Designing an antibody Fv against a Leptospira STAS domain protein

The target is a STAS domain protein from Leptospira: MSETPETIEITPDLATLFNDYYAFRTVLMDAVAKKPKNIVLNLGGIPMMNSVAISSLVWFLKNARSQGISCTISAIHPDLLNTFEILNLKEYLDAQ

The starting Fv, numbered sequentially along each chain: VH: QVQLVQSGAEVKKPGSSVKVSCKASGGTFKYYSISWVRQAPGQGLEYLGWILVEFGLTKYNEKFKGRVTITADKSTSTAYMELSSLRSEDTAVYYCARSDFLPVFQLIFEYWGQGTMVTVSS VL: DVVMTQSPLSLPVTLGQPASISCRSSQSLLDDFFFPGLYWFQQRPGQSPRRLIYKVSNRSSGVPDRFSGSGSGTDFTLKISRVEAEDVGVYYCMQESQSLYTFGQGTKLEIK

Here is the predicted structure of the unmutated complex.
């Protein structure tokens, strides 16, 4: 009996990211703690993030990948992608 | 170059409501919030809440939850703050302030309106 | 809820001398992955507030370099290296946490 899923899918919503960043951070941290083989993150509905959410996402991607977890960004809103490009953080959005 | 222009002063009776407008001009970035801050005579600044204009998302100071409603019309770049069940303690200057969520810098409360005096008296 | 406490509440200063304003939060503003959301505002007599400092130490556009901010954790400071007559007004610290904002009580700076 497996307690660890093969893949965890995360689709954050804009209201949670802006109104309750602890909930967003908790979802990310809980996903890493389960040590799945794959995490799939859908950012297609997120046109912008505040600095707290950006920092949390970058930390999550670095931490998960350092543990051997495959992280894939299945979709990303063009405006959010541009934000990561301007911040020189686009490398974190690439699959590893 | 962003300017925030608020509606004029108001005199209200206890138990009534007031709606203050805040029109933004000169800004081109679409991901911004309008926040509302008040200042009672001789007192400090007190935060009421904000709206993320593009999406209509709001958050309120719990002290005012249930009495404050913040709305926006993105086609006119105008935000509104309505405070209901007015008391004499609500007598204050009400300011709007704009925050732009730019990629490099988040310009929290960079631009302020001129203030709207609301007087609550019997 | 985070409480922001300023000291002093009244600050008479001789023109041309330095001034220092302290702001303390009831909770640490540091987190492993978050930048401190600590801001300073100036309100000159009869005017709207104006942001001076964002994210602890960064001056807003058009703010003279005689203004500087510093601090970490629960303790933050605004300094004016040489007070000018135009600096008269009330200074507020403000914290940002959980997409809510809290102002300190204000410090009234006066020329004595």
């Amino acid at each position: 009996m497996s307690e660890t899923p093969e893949t965890i899918e995360i689709t954050p919503d804009l209201a949670t990211l802006f109104n309750d960043y602890y909930a967003f951070r908790t979802v990310l941290m809980d996903a890493v703690a389960k040590k799945p083989k794959n995490i799939v993150l859908n950012l297609g509905g997120i046109p912008m993030m505040n600095s707290v959410a950006i920092s949390s996402l970058v930390w999550f991607l670095k931490n998960a990948r350092s543990q051997g977890i495959s992280c894939t960004i299945s979709a990303i809103h063009p405006d959010l992608l541009n934000t990561f490009e301007i911040l020189n953080l686009k490398e974190y959005l690439d699959a590893q | 170059q962003v300017q925030l222009v608020q509606s004029g002063a108001e005199v209200k009776k206890p138990g009534s409501s007031v709606k203050v407008s805040c029109k933004a001009s000169g800004g081109t970035f679409k991901y911004y919030s309008i926040s509302w801050v008040r200042q009672a005579p001789g007192q400090g600044l007190e935060y009421l809440g904000w709206i993320l204009v593009e999406f209509g998302l709001t958050k309120y100071n719990e002290k005012f939850k249930g009495r404050v409603t913040i709305t926006a019309d993105k086609s006119t770049s105008t935000a509104y703050m309505e405070l209901s069940s007015l008391r004499s303690e609500d007598t204050a200057v009400y300011y709007c302030a704009r925050s732009d969520f730019l990629p490099v810098f988040q310009l929290i409360f960079e631009y302020w309106g001129q203030g709207t005096m609301v007087t609550v008296s019997s | 809820d985070v409480v922001m406490t300023q000291s002093p509440l009244s600050l008479p200063v001789t023109l041309g001398q330095p001034a220092s304003i302290s702001c303390r939060s009831s909770q640490s503003l540091l987190d492993d992955f978050f930048f401190p959301g600590l801001y300073w505002f100036q309100q000159r007599p009869g005017q709207s507030p104006r942001r001076l400092i964002y994210k602890v130490s960064n001056r807003s556009s058009g703010v003279p370099d005689r203004f500087s901010g510093s601090g970490s954790g629960t303790d933050f400071t605004l300094k004016i290296s040489r007070v000018e007559a135009e600096d008269v007004g009330v200074y507020y610290c403000m914290q940002e946490s959980q997409s809510l904002y809290t102002f300190g009580q204000g410090t009234k700076l006066e020329i004595k």

All structures and outcomes here are a model's predictions, unverified by experiment.

Problem 1. With the starting Fv as the template, what do VH Leu52Asp in CDR-H2 and VH Pro103Gly in CDR-H3 do?

Solution. The variant is predicted to bind far more weakly. In the template, VH Leu52 rests against target Phe18, and VH Pro103 against target Thr83 and Ile86. The variant cannot be placed reliably. A charge beside an aromatic ring and a more flexible loop are both plausible causes.

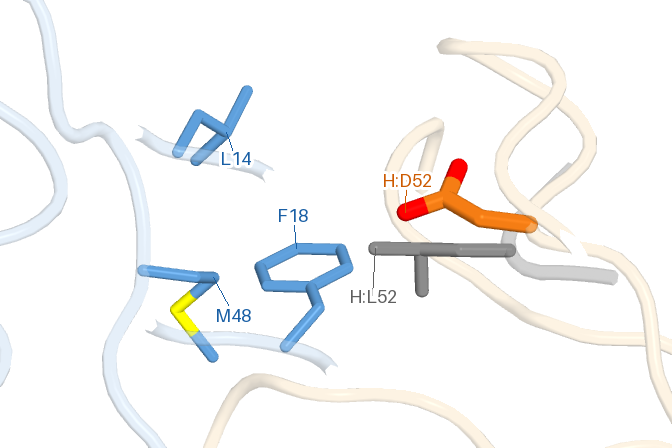
VH Leu52Asp near target Leu14, Phe18 and Met48, with the old side chain gray, the new one orange and target residues blue. Dashes in these pictures mark polar contacts in a single prediction; the text follows the consensus of the predictions, so the two can differ.

Problem 2. How does the template respond to VH Leu57Ile in CDR-H2 and VH Gln106Asp in CDR-H3?

Solution. The modelled interface improves, and this variant becomes the template. VH Ile57 covers target Leu14 and Ala15, as leucine does. VH Gln106 hydrogen-bonds to the backbone of target Met49 and Ser51, whereas aspartate bonds to both backbone and side chain of Ser51, still touching Asn50. A short carboxylate may suit these neighboring donors, though neither substitution is tested alone. Elsewhere, VH Phe55 reaches target Met48, VH Phe101 reaches target Asn50, and VL Glu96 bonds to target Tyr21.

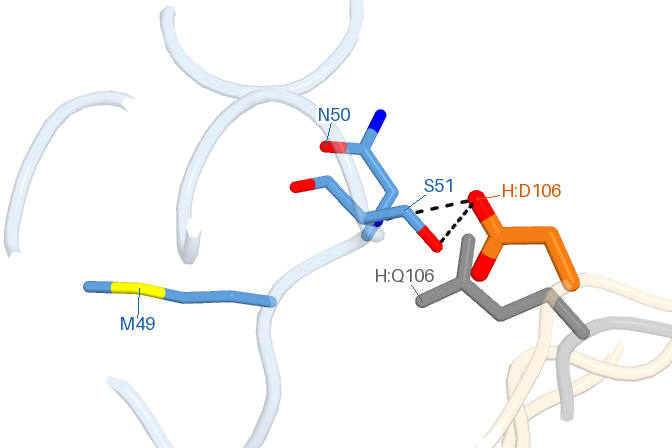
VH Gln106Asp beside target Met49, Asn50 and Ser51.

Problem 3. What follows from VL Ser97Ile and VL Ser99Glu, both in CDR-L3?

Solution. The pair is predicted to destabilize the complex greatly. VL position 97, previously without a stable partner, only grazes target Tyr22. VL Ser99 hydrogen-bonds to the backbone of target Phe18; glutamate instead lies against that residue and bonds to target Asn50. The loop also loses its hydrogen bonds to target Tyr21 and its contact with Asp20, suggesting that the larger side chains unsettle it.

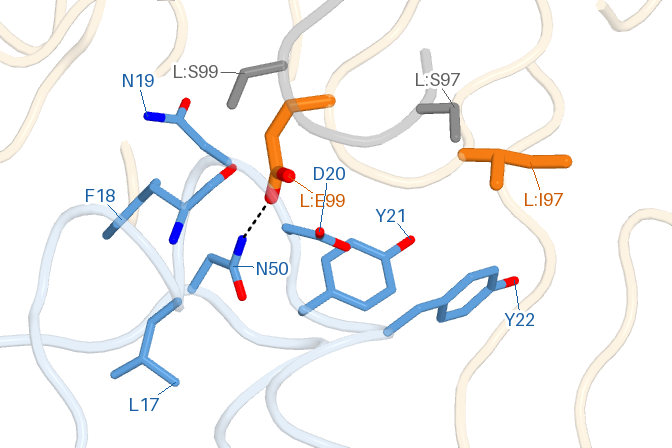
VL Ser97Ile and Ser99Glu with target Leu17 through Tyr22 and Asn50.

Problem 4. What if VL Ser99Glu comes with VL Asp31Asn in CDR-L1?

Solution. This variant is far inferior by the score. Neutral asparagine gives up the salt bridge from VL Asp31 to target Arg25. VL Glu99 loses serine's backbone bond and sits near target Asp20, another negative charge. Lost attraction and added repulsion may both contribute.

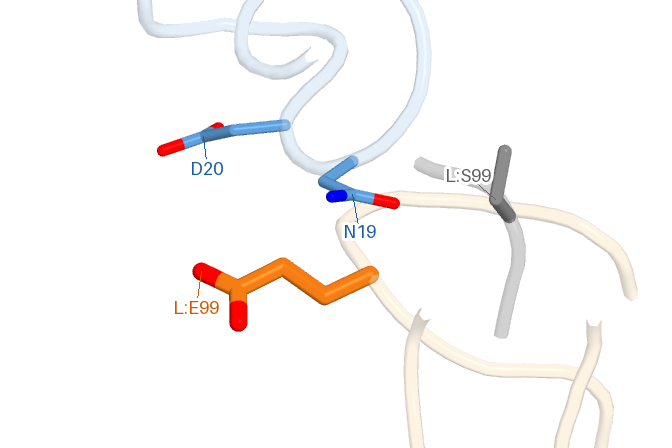
VL Ser99Glu near target Asn19 and Asp20, with the old binder overlaid on the new pose.

Problem 5. How do VH Tyr31Phe in CDR-H1 and VL Gln98Phe in CDR-L3 fare?

Solution. The modelled interface deteriorates. VH Tyr31 touches target Pro47, Met48 and Asp79, hydrogen-bonding to the last; without the hydroxyl, only the Met48 contact remains. VL Phe98 stays against target Asp20 and Tyr21 but loses Tyr22 and glutamine's bond to the Tyr21 backbone. New contacts, including a salt bridge from VH Lys30 to target Asp79, apparently do not compensate.

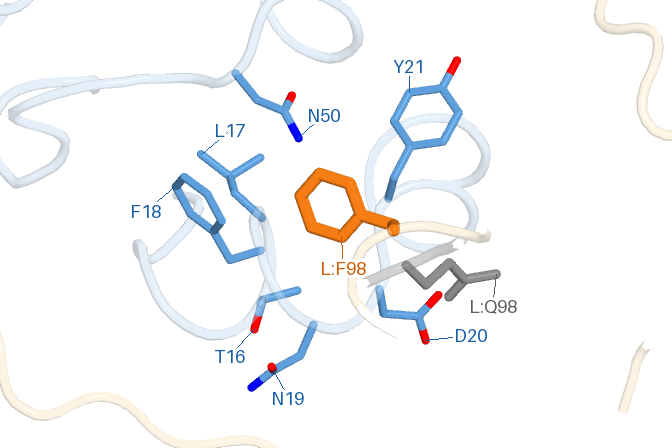
VL Gln98Phe with target Thr16 through Tyr21 and Asn50.

Problem 6. What happens with VL Glu96Met and VL Gln98Met in CDR-L3?

Solution. Binding is predicted to be much weaker. Both original residues hydrogen-bond to target Tyr21, whereas VL Met96 merely brushes target Asn50, and VL Met98 target Tyr22. VH Asp106 also loses part of its hold on target Asn50 and Ser51, so removing these polar groups may disturb the neighboring loop too.

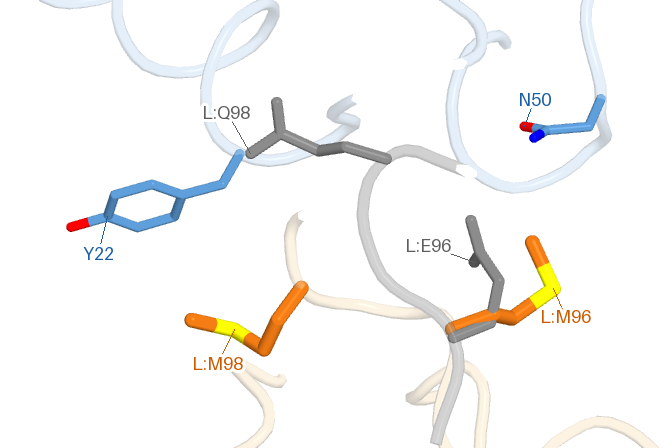
VL Glu96Met and Gln98Met near target Tyr22 and Asn50, with the old binder overlaid on the new pose.

Problem 7. What is the effect of VH Asp106Tyr with VL Asp31Gln?

Solution. The variant is inferior by the score. Neither new residue keeps a stable target contact, so the bonds to target Ser51 and the salt bridge to target Arg25 disappear. Tyrosine may be too bulky for a site that accommodates aspartate or glutamine.

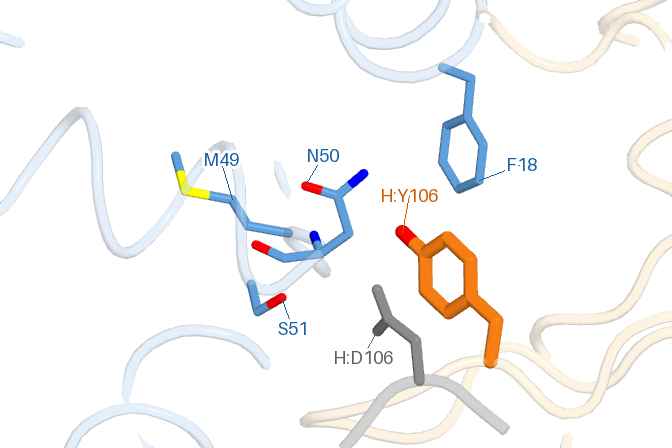
VH Asp106Tyr with target Phe18, Met49, Asn50 and Ser51.

Problem 8. How do VH Ile57Lys in CDR-H2 and VH Phe101Val in CDR-H3 compare with the template?

Solution. They are predicted to destabilize the complex severely. In the template, VH Ile57 meets target Leu14 and Ala15, while VH Phe101 spans target Phe18, Met48 and Asn50. No dependable pose emerges for the variant, but adding charge and removing a ring probably suit this largely hydrophobic patch poorly.

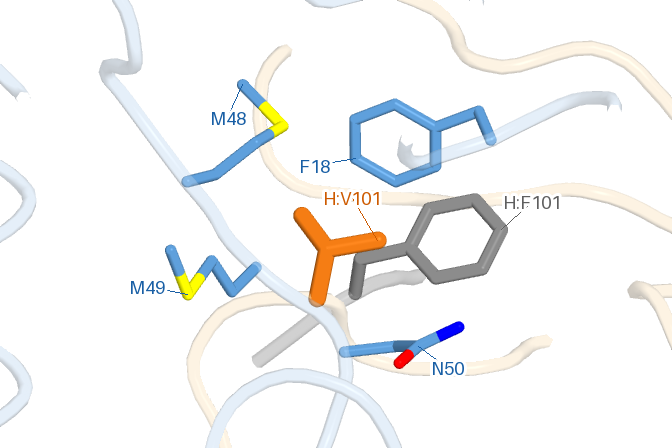
VH Phe101Val with target Phe18, Met48, Met49 and Asn50.

Problem 9. What comes of VH Tyr31Met in CDR-H1 and VH Phe55Met in CDR-H2?

Solution. By the score, the result is far inferior. The original rings share target Pro47 and Met48, with VH Phe55 also covering target Leu14. The variant's placement is uncertain. Flexible methionines may be poor replacements for flat rings, and neither can donate tyrosine's hydrogen bond to target Asp79.

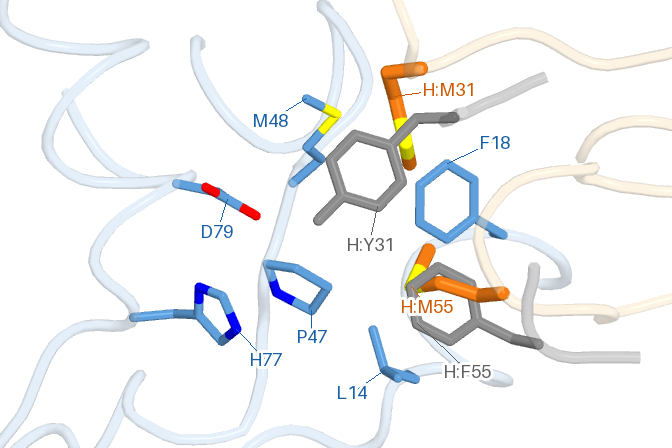
VH Tyr31Met and Phe55Met with target Leu14, Pro47, Met48 and Asp79.

Problem 10. What do VH Phe101Leu and VL Ser99Val do together?

Solution. The modelled interface deteriorates sharply. VH Leu101 retains target Phe18 and Met48 but no longer reaches Asn50. VL Val99, lacking a hydroxyl, loses the backbone bond to target Phe18 and scarcely meets it. Nearby VH packing also thins, suggesting that hydrophobicity alone is not enough.

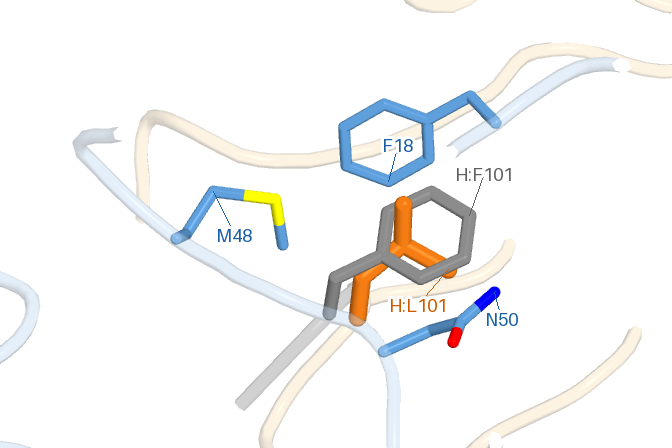
VH Phe101Leu with target Phe18, Met48 and Asn50.

Problem 11. How does the complex respond to VL Asp31Met and VL Phe33Asp in CDR-L1?

Solution. The variant is predicted to bind more weakly. It loses both the salt bridge to target Arg25 and the ring lying against target Arg25 and Trp59. Although VL Asp33 could in principle pair with that arginine, neither new residue settles on the target.

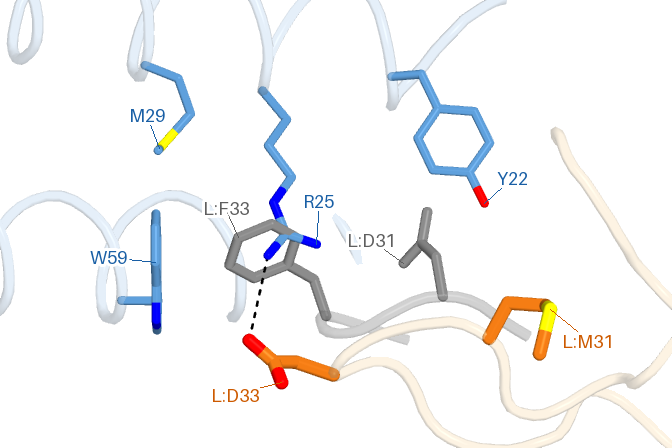
VL Asp31Met and Phe33Asp with target Tyr22, Arg25, Met29 and Trp59.

Problem 12. What if VH Ile57Leu, a return to the starting residue, accompanies VH Pro103Val?

Solution. The combination is predicted to destabilize the complex. VH Leu57 keeps target Ala15 but trades Leu14 for Phe18. VH Val103 gives up proline's contacts with target Thr83 and Ile86 and only skims Leu87. Poorer contact with that helix may matter, though VL Glu96 also loses its bond to target Tyr21.

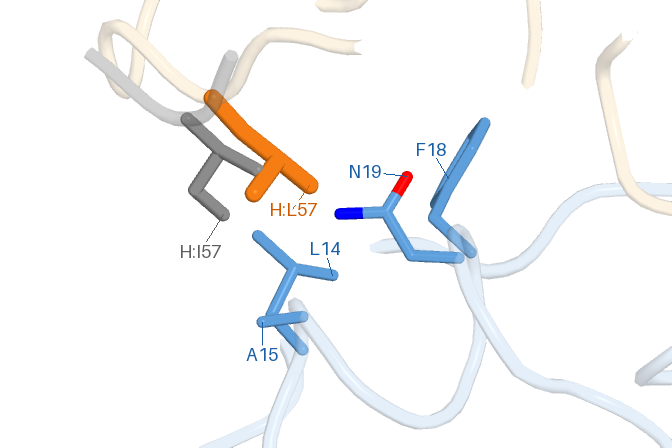
VH Ile57Leu with target Leu14, Ala15, Phe18 and Asn19.

Problem 13. What results from VH Pro103Asn and VH Val104Gly in CDR-H3?

Solution. This variant is predicted to bind more tightly and becomes the template. VH Asn103 preserves contact with target Ile86 and adds a hydrogen bond to Thr83, which proline's side chain cannot make. VH Gly104, like valine, touches the target only lightly. VH Phe105 now rests on target Leu87, and VL Gln98 bonds to target Asp20. Glycine may let the loop settle, but the two contributions cannot be separated.

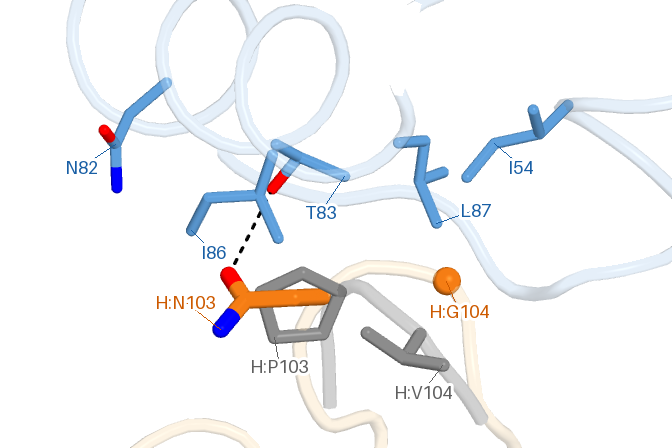
VH Pro103Asn and Val104Gly with target Ile54, Thr83, Ile86 and Leu87.

Problem 14. On this template, how do VL Asp31Leu and VL Ser99Glu fare?

Solution. The variant is inferior by the score. Neither residue at VL position 31 holds the target here, so contacts reveal no effect of that substitution. VL Glu99 again exchanges the backbone bond to target Phe18 for one to Asn50, while VL Gln98 loses target Asp20. Disruption of CDR-L3 is a plausible explanation.

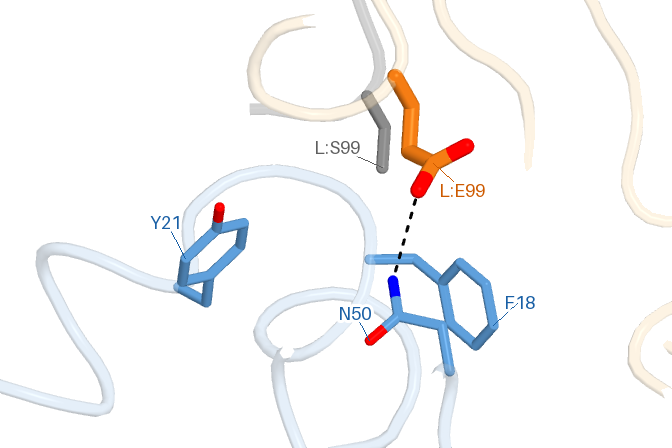
VL Ser99Glu with target Phe18, Tyr21 and Asn50.

Problem 15. What is the effect of VH Tyr31Val in CDR-H1 and VL Phe34Leu in CDR-L1?

Solution. Much weaker binding is predicted. In the template, VH Tyr31 engages target Pro47, Met48 and Asp79, and VL Phe34 covers target Val52 and Ser56. The smaller side chains may fail to span these surfaces, although the variant has no reliable pose to confirm this.

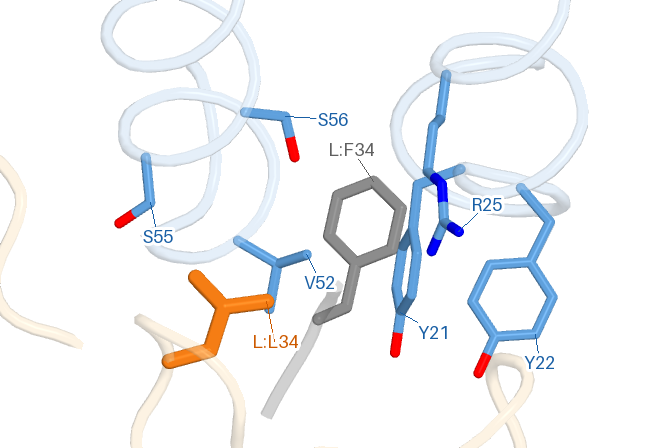
VL Phe34Leu near target Val52, Ser55 and Ser56, with the variant overlaid on the template's pose.

The best design is variant 13, which carries VH Leu57Ile, Pro103Asn, Val104Gly and Gln106Asp. It is far superior to the start by the score, and its interface is modelled with confidence.

Its sequence: VH: QVQLVQSGAEVKKPGSSVKVSCKASGGTFKYYSISWVRQAPGQGLEYLGWILVEFGITKYNEKFKGRVTITADKSTSTAYMELSSLRSEDTAVYYCARSDFLNGFDLIFEYWGQGTMVTVSS VL: DVVMTQSPLSLPVTLGQPASISCRSSQSLLDDFFFPGLYWFQQRPGQSPRRLIYKVSNRSSGVPDRFSGSGSGTDFTLKISRVEAEDVGVYYCMQESQSLYTFGQGTKLEIK

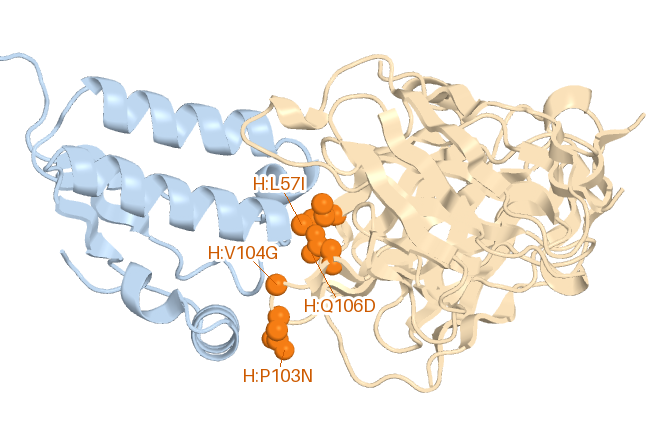
The final complex, with the target pale blue, the binder pale orange and side chains that differ from the start as orange spheres.

The predictions favor hydrophobic cover over target Leu14, Ala15, Phe18, Pro47 and Met48, supplied by VH Trp50, Leu52, Phe55, Ile57 and Phe101, with VH Tyr31 adding both a ring and a bond to target Asp79. In CDR-H3, they favor short polar side chains: VH Asp106 at target Ser51, and VH Asn103, alongside glycine, at target Thr83.

On VL, they favor aromatic Phe33 and Phe34 against the target helix bearing Val52, Ser56 and Trp59, an acid near target Arg25 (VL Asp32 in the final design), and hydrogen bonds from VL Gln98 and Ser99. Because every substitution is tested in a pair, individual lessons remain inferences, but the predictions argue against replacing the contacting aromatics, putting charge on the hydrophobic patch, removing polar groups from CDR-L3 or enlarging VL Ser99.